The target is ATPase inhibitor subunit zeta from the Rhizobium/Agrobacterium group.

Target sequence: MADRDSRRRYLEKRYILDFAMLQKTRMRRDELLADWAAKRLGRHDLQAYLVELRLAGQADPGDDDVLQKVLADLLGKGVAPSEDQIRTMMNEMMFEAAEALELEASAAARHPDIDSSKASRS

Starting binder sequence: SFYRELLERALSGPDEEFLEEVDEDLEELEEIKEEYKRAGSPRAEELEKRIAYTRDFVEAIKARRARRA

Predicted starting complex, target first:
């Protein structure tokens, strides 16, 4: 078996197996972003706005289309911060989302040794 | 899991060598994606999504580290 084929399988396995958590984190980040943007837009239909954000992100994966959607909406209402400010907020919301999912996973498990058994029993 | 490793490194401090290693891995995955795309494989689209989501999280880590440094 060629070294390139082994390397390919390793990379796909490593980054594919963890994708579910990355996807969950991004979906939770989109909820935070939609909530913030909807409030700034004066919209009461948060779920509808969240659907709009998720549809914008389907055409091209990654944050660029979502950011441009939010920026365009806010510009249309005259309440837009800069593109850099929105990107910074999206990055911080990514960590807020990741921390929320970790807290939910810990609470749902109610298993005091999950992290200590991975880290060490010492 | 790789996700938990990313989160731990983002929270526990700078590790530029790890982030550079992830960036190199993502570049290799881009090449693999292009191979799938030329072959007409539906795996190209799926891999593109996984690369983009990983890159977004890594960029968030880099931005946070720059502020903490």
């Amino acid at each position: 078996m060629a070294d390139r084929d082994s390397r390919r399988r390793y990379l796909e396995k490593r980054y594919i197996l963890d994708f579910a958590m990355l996807q969950k984190t991004r979906m939770r980040r989109d909820e935070l972003l939609a909530d913030w943007a909807a409030k700034r837009l004066g919209r009461h239909d948060l779920q509808a706005y969240l659907v709009e954000l998720r549809l914008a992100g389907q055409a091209d994966p990654g944050d660029d289309d979502v950011l441009q959607k939010v920026l365009a909406d806010l510009l249309g209402k005259g309440v837009a911060p800069s593109e850099d400010q929105i990107r910074t907020m999206m990055n911080e919301m990514m960590f807020e989302a990741a921390e929320a999912l970790e807290l939910e996973a810990s609470a749902a498990a109610r298993h005091p040794d999950i992290d200590s058994s991975k880290a060490s029993r010492s | 899991s790789f996700y938990r490793e990313l989160l731990e490194r983002a929270l526990s401090g700078p590790d530029e060598e790890f982030l550079e290693e992830v960036d190199e891995d993502l570049e290799e995955l881009e090449e693999i994606k292009e191979e799938y795309k030329r072959a007409g494989s539906p795996r190209a689209e799926e891999l593109e999504k996984r690369i983009a989501y990983t890159r977004d999280f890594v960029e968030a880590i880099k931005a946070r580290r720059a502020r903490r440094a």

All structures and outcomes here are computed predictions, and real binding may differ.

## Trial 1

What happens on mutating the binder's aspartate 25 to methionine, alanine 60 to tryptophan and isoleucine 61 to tryptophan?

Result: Predicted affinity is lower, and the starting design remains the reference. There, Asp25 forms a salt bridge with target Arg7 and a hydrogen bond with target Tyr15, while Ala60 and Ile61 rest against target Phe95. The variant cannot be placed reliably, so lost polar bonds and crowding by the tryptophans are only possible explanations.

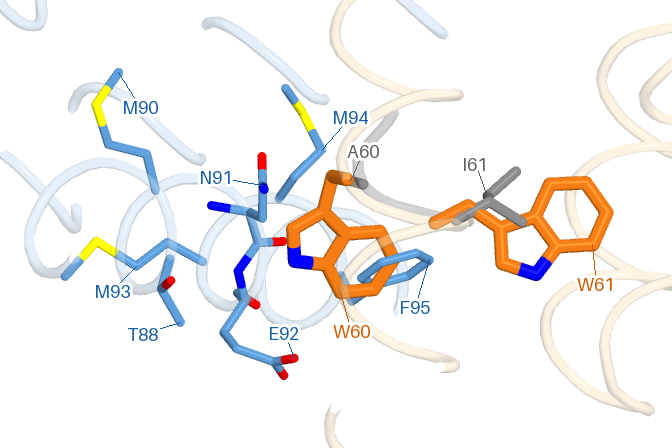
Alanine 60 and isoleucine 61 to tryptophan, laid onto the reference pose, with old side chains gray, new ones orange, and target residues including Asn91 and Phe95 blue. Here and below, any dashes link polar atoms that lie close in one sampled model; the description keeps to bonds found in a majority of the models.

## Trial 2

How does the binder respond to phenylalanine 2 to isoleucine, arginine 43 to tyrosine and lysine 49 to phenylalanine?

Result: Predicted affinity is about the same, so the reference stays. Ile2 keeps contact with target Arg14 and Tyr15 but loses Asp18. Tyr43 only grazes target Glu12 and Ile16, and Phe49 keeps target Pro61 but loses Phe19.

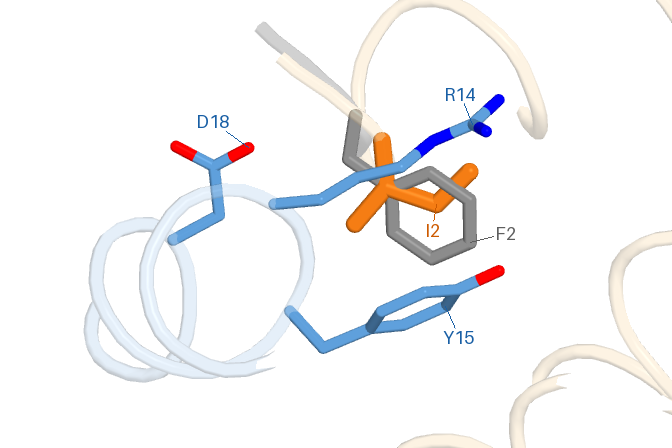
Phenylalanine 2 to isoleucine, beside target Arg14, Tyr15 and Asp18.

## Trial 3

What follows from changing binder aspartate 25 to glutamate and isoleucine 32 to leucine?

Result: The modelled interaction is essentially unchanged, and neither mutation is kept. The longer Glu25 trades a salt bridge with target Arg7 for one with Arg14 and still hydrogen-bonds to target Tyr15. Leu32 stays against target Arg8 and adds Glu12. Both mutations preserve the side chain's character, which may explain the tolerance.

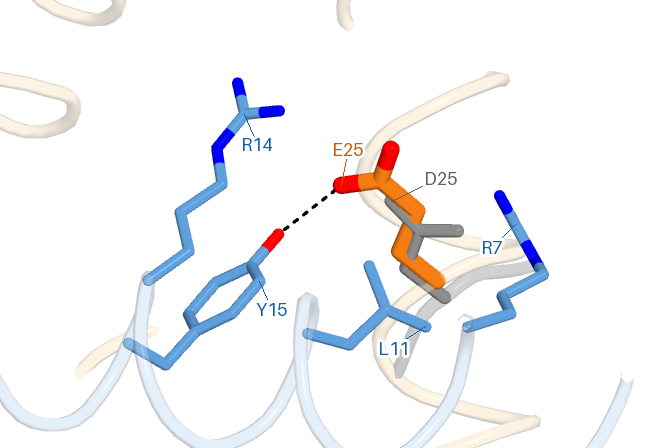
Aspartate 25 to glutamate, among target Arg7, Leu11, Arg14 and Tyr15.

## Trial 4

What is the effect of binder phenylalanine 2 to isoleucine, glutamate 46 to leucine and threonine 54 to isoleucine?

Result: The modelled interface improves, and this variant becomes the reference. Ile54 lies against target Tyr15 as threonine did, and its wholly nonpolar side chain may suit the ring better. Ile2 again loses target Asp18, and Leu46 gives up a marginal contact with target Phe19. No single mutation can be credited.

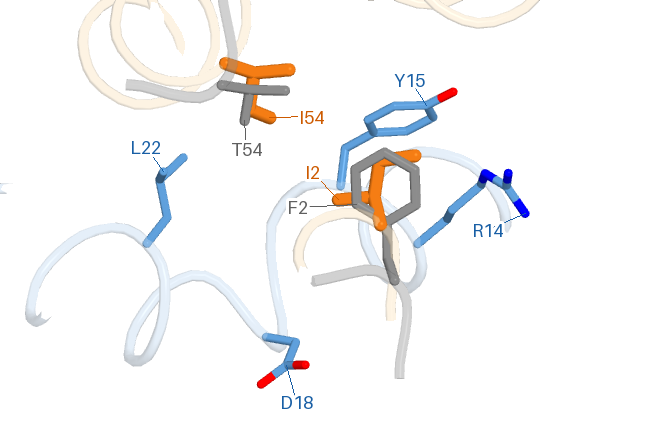
Phenylalanine 2 and threonine 54 to isoleucine, with target Arg14, Tyr15, Asp18 and Leu22.

## Trial 5

How does the binder fare with tyrosine 3 to histidine and isoleucine 32 to threonine?

Result: The modelled interaction gets weaker, and the reference holds. Tyr3 had nestled against target Met21 and Leu22 and hydrogen-bonded to Thr25, while Ile32 touched target Arg8. Smaller, more polar replacements may cover these surfaces poorly, but the variant's placement is uncertain.

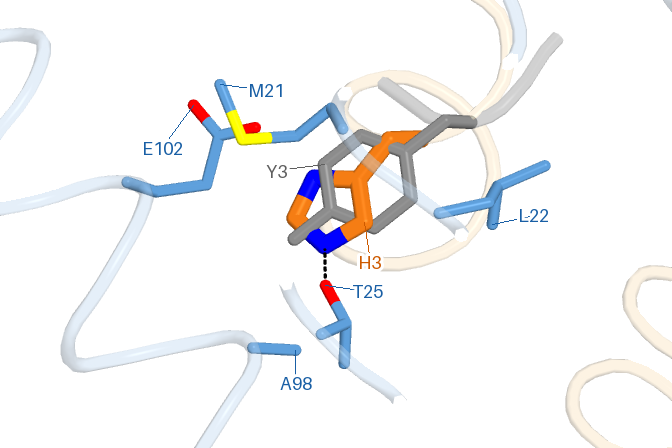
Tyrosine 3 to histidine, near target Met21, Leu22 and Thr25.

## Trial 6

What does binder lysine 49 to phenylalanine do alone?

Result: Predicted affinity hardly moves, and the mutation is set aside. Lys49 only skims target Gln23 and Pro61, whereas the phenyl ring settles against Pro61. Aromatic rings often pair well with proline, but here that contact alone brings no clear gain.

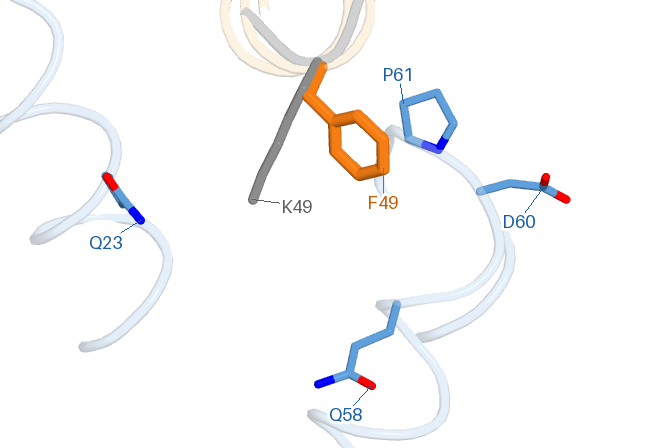
Lysine 49 to phenylalanine, near target Gln23, Gln58, Asp60 and Pro61.

## Trial 7

What comes of mutating binder arginine 50 to tryptophan and alanine 52 to valine?

Result: The modelled interface deteriorates, so both are dropped. Position 50 still meets target Ile16 and Phe19, and position 52 still meets target Pro61. Elsewhere, binder Ser1, Glu48 and Asp56 lose packing against target Asp18, Pro61 and Asp63, respectively. The added bulk may shift the fit.

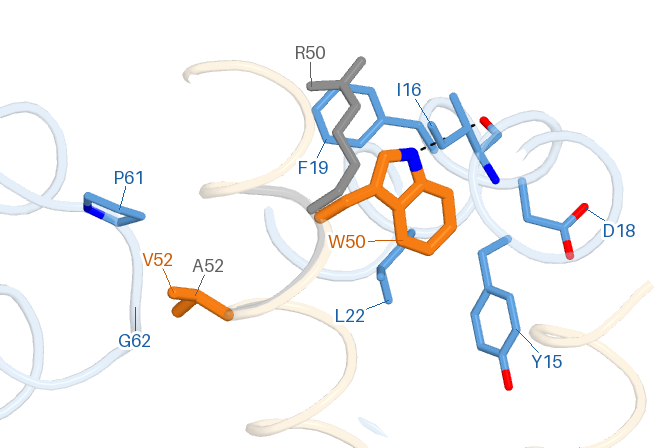
Arginine 50 to tryptophan and alanine 52 to valine, with target Ile16, Phe19 and Pro61.

## Trial 8

What happens when binder arginine 43 to tyrosine accompanies lysine 49 to phenylalanine?

Result: Predicted affinity is much higher, making this the new reference. Arg43 had no stable contact, but Tyr43 lies against target Glu12 and hydrogen-bonds to it, while binder Tyr36 loses its own bond there. Phe49 spreads across target Gln58, Asp60 and Pro61. Binder Leu29 also gains target Ile16, and binder Ile54 gains target Phe19.

Comparison with trial 6 shows that Tyr43 matters, at least alongside Phe49. Yet the pair brought no gain in trial 2, which lacked Leu46 and Ile54, so the benefit seems to depend on the rest of the binder's third helix.

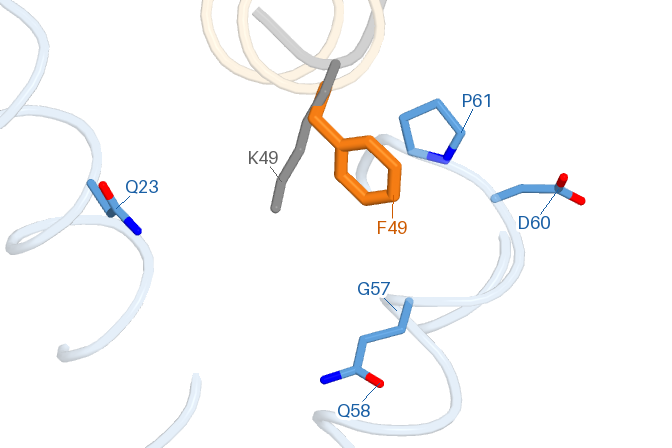
Lysine 49 to phenylalanine, beside target Gln58, Asp60 and Pro61.

## Trial 9

How do valine 22 to asparagine and tyrosine 43 to leucine affect the binder?

Result: The modelled interaction gets far weaker, and the reference stands. Leucine cannot reproduce the side-chain hydrogen bond to target Glu12, and asparagine puts a polar group where valine met target Tyr15. Either could matter, but there is no dependable bound arrangement to inspect.

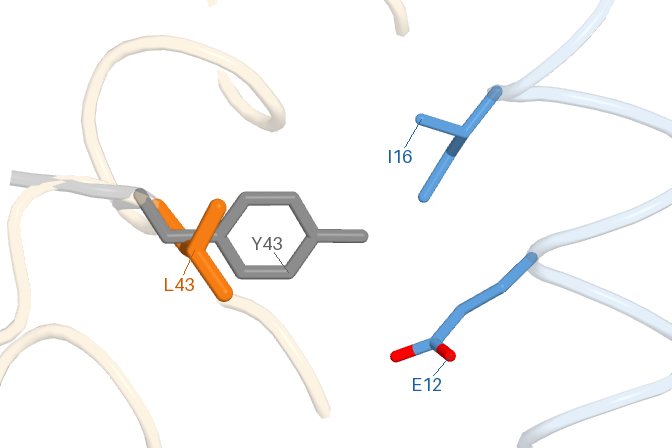
Tyrosine 43 to leucine, near target Glu12 and Ile16.

## Trial 10

What about binder leucine 47 to valine with arginine 50 to lysine?

Result: Predicted affinity is much lower, and neither mutation is kept. The shorter Val47 scarcely reaches target Ile16, although Lys50 retains arginine's packing against target Ile16 and Phe19 and its hydrogen bond to the Ile16 backbone. The bond to target Glu12 passes from binder Tyr43 back to Tyr36. Even conservative mutations can apparently unsettle this patch.

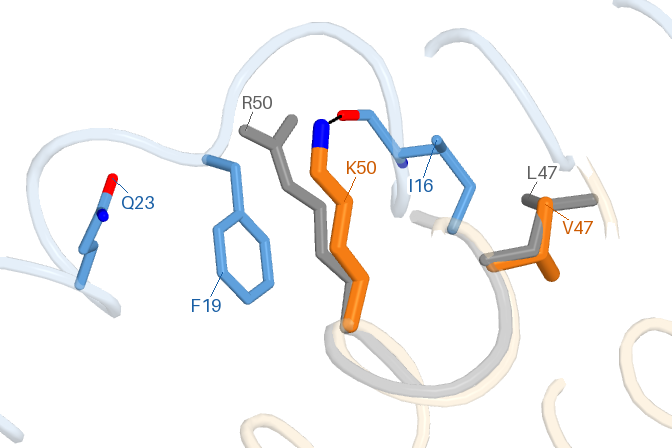
Leucine 47 to valine and arginine 50 to lysine, with target Ile16, Phe19 and Gln23.

## Trial 11

What is the effect of proline 14 to tyrosine, in a binder loop?

Result: The modelled interface improves, and Tyr14 joins the reference. Neither residue makes a lasting target contact, so contacts do not explain the gain. Removing proline's backbone constraint might let the helices settle differently.

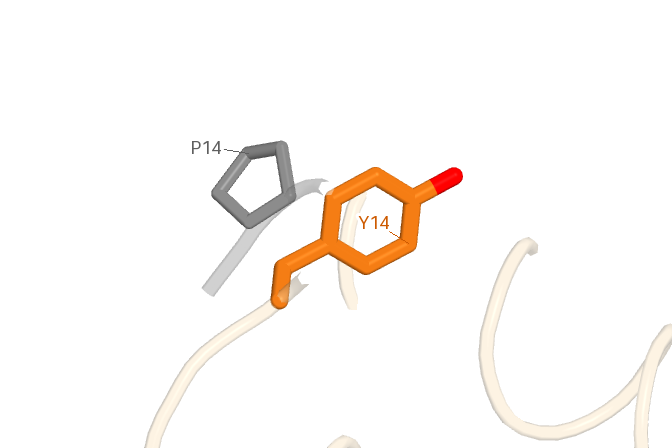
Proline 14 to tyrosine, with no target residue close enough to draw.

## Trial 12

How does the binder respond to tyrosine 3 to arginine and arginine 67 to asparagine?

Result: The modelled interaction becomes much weaker, so both are discarded. The variant has no trustworthy placement. It lacks the ring that sat against target Met21 and Leu22, and the long, positive side chain that touched target Thr88 and formed a salt bridge with Glu92. Either loss could contribute.

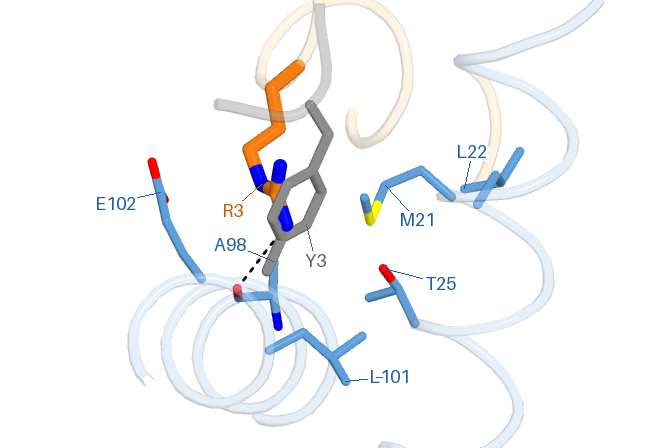
Tyrosine 3 to arginine, near target Met21, Leu22 and Thr25.

## Trial 13

What does changing binder glutamate 27 to aspartate do?

Result: Predicted affinity stays level, and the reference is retained. This second-helix position has no consistent target contact in either form and keeps its charge, which probably explains the indifference.

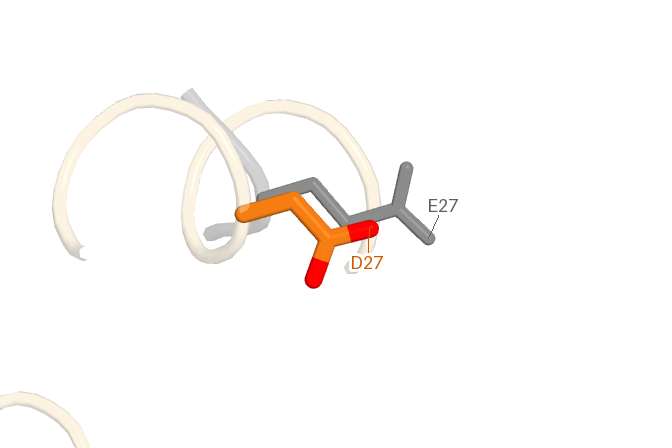
Glutamate 27 to aspartate, with no target residue near enough to show.

## Trial 14

What follows from binder alanine 10 to leucine, arginine 50 to glutamate and alanine 52 to threonine?

Result: The modelled interface deteriorates sharply, and none is carried forward. Leu10 and Thr52 keep their respective target partners, Phe95 and Pro61. Glu50 still touches target Ile16 and Phe19, but its carboxylate cannot donate arginine's hydrogen bond to the Ile16 backbone. Binder Tyr43 also loses its bond to target Glu12. The charge reversal is a plausible cause, though it is not isolated.

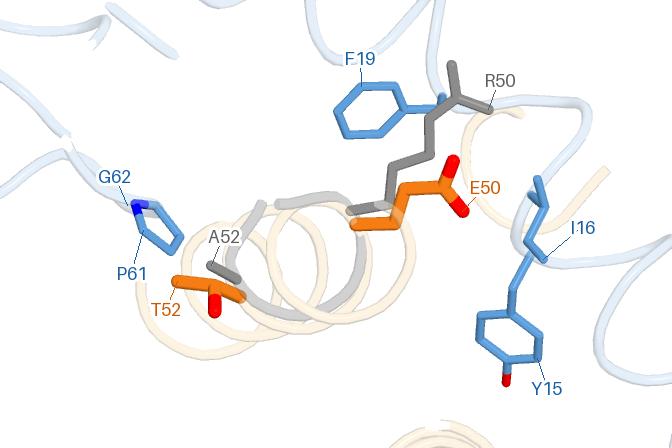
Arginine 50 to glutamate and alanine 52 to threonine, with target Ile16, Phe19 and Pro61.

## Trial 15

How does the binder fare with tyrosine 14 to serine and glutamate 35 to alanine?

Result: Predicted affinity is lower, leaving the reference in place. Ala35 forfeits salt bridges with target Arg4 and Arg8, and binder Arg64 loses its bridge to target Glu92. Those losses may be responsible, but position 14 mattered in trial 11 without steady contact, so serine could share the blame.

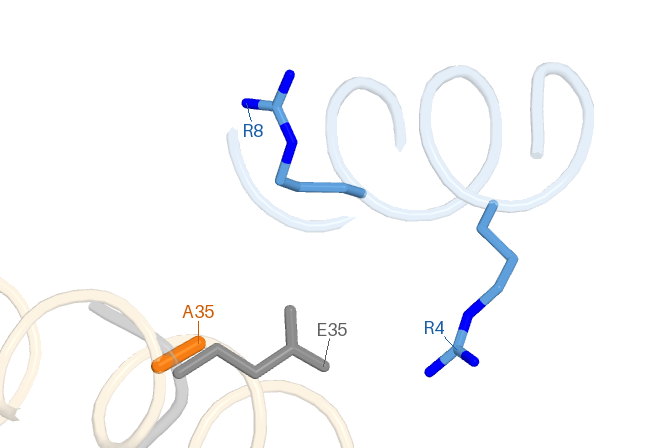
Glutamate 35 to alanine, beside target Arg4 and Arg8.

## Trial 16

What happens on mutating binder lysine 33 to alanine?

Result: The modelled interaction is about as strong as before, and the mutation is not adopted. Neither side chain steadily engages the target from this second-helix site. Binder Glu48 loses contact with target Pro61, apparently at little cost.

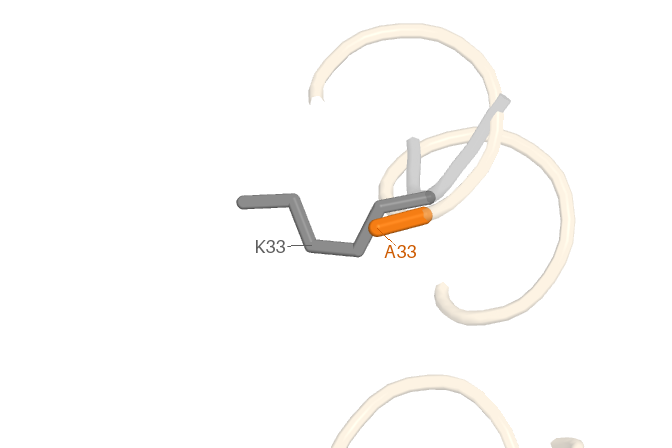
Lysine 33 to alanine, with no target residue within drawing range.

## What the predictions favor

The best design comes from trial 11, with predicted affinity far higher than at the start and a confidently modelled interface. Its new residues are Ile2, Tyr14, Tyr43, Leu46, Phe49 and Ile54.

Final binder sequence: SIYRELLERALSGYDEEFLEEVDEDLEELEEIKEEYKRAGSPYAELLEFRIAYIRDFVEAIKARRARRA

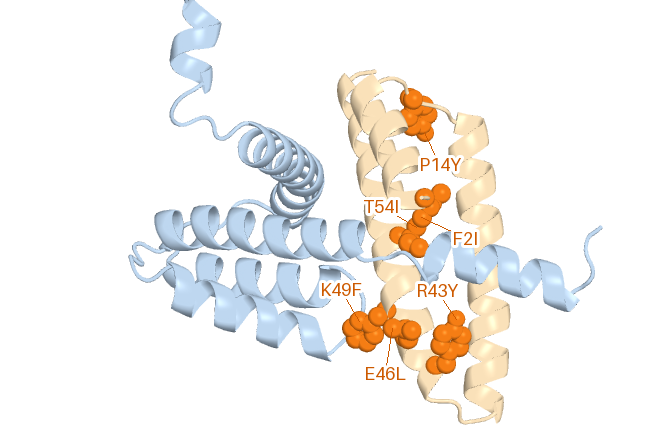
The final complex, with the target pale blue, the binder pale orange and side chains that differ from the start as orange spheres.

The predictions favor nonpolar cover for target Tyr15, Ile16 and Phe19, supplied by binder Ile2, Val22, Leu29, Leu47 and Ile54. Binder Ala10, Phe57, Ala60 and Ile61 form another nonpolar patch around target Phe95. Aromatic side chains extend the interface: binder Tyr3 meets target Met21, Leu22 and Thr25, binder Tyr43 hydrogen-bonds to target Glu12, and binder Phe49 lies on target Pro61. Tyrosine also outperforms proline at binder position 14, for unclear reasons.

The favored design matches charges too. Acidic binder residues 25, 28 and 35 face the target's Arg4, Arg7 and Arg8 cluster, binder Asp56 pairs with target Arg26, and binder Arg64 and Arg67 pair with target Glu92. Binder Arg50 supplies both packing and a hydrogen bond to the target backbone, and every variant replacing it fares worse.

The predictions disfavor paired tryptophans at binder positions 60 and 61, a shorter side chain at 47, polar replacements at 22 and 32, and removal of Tyr3, Glu35, Tyr43 or Arg67. Each warning comes from combined mutations, so the individual costs remain uncertain.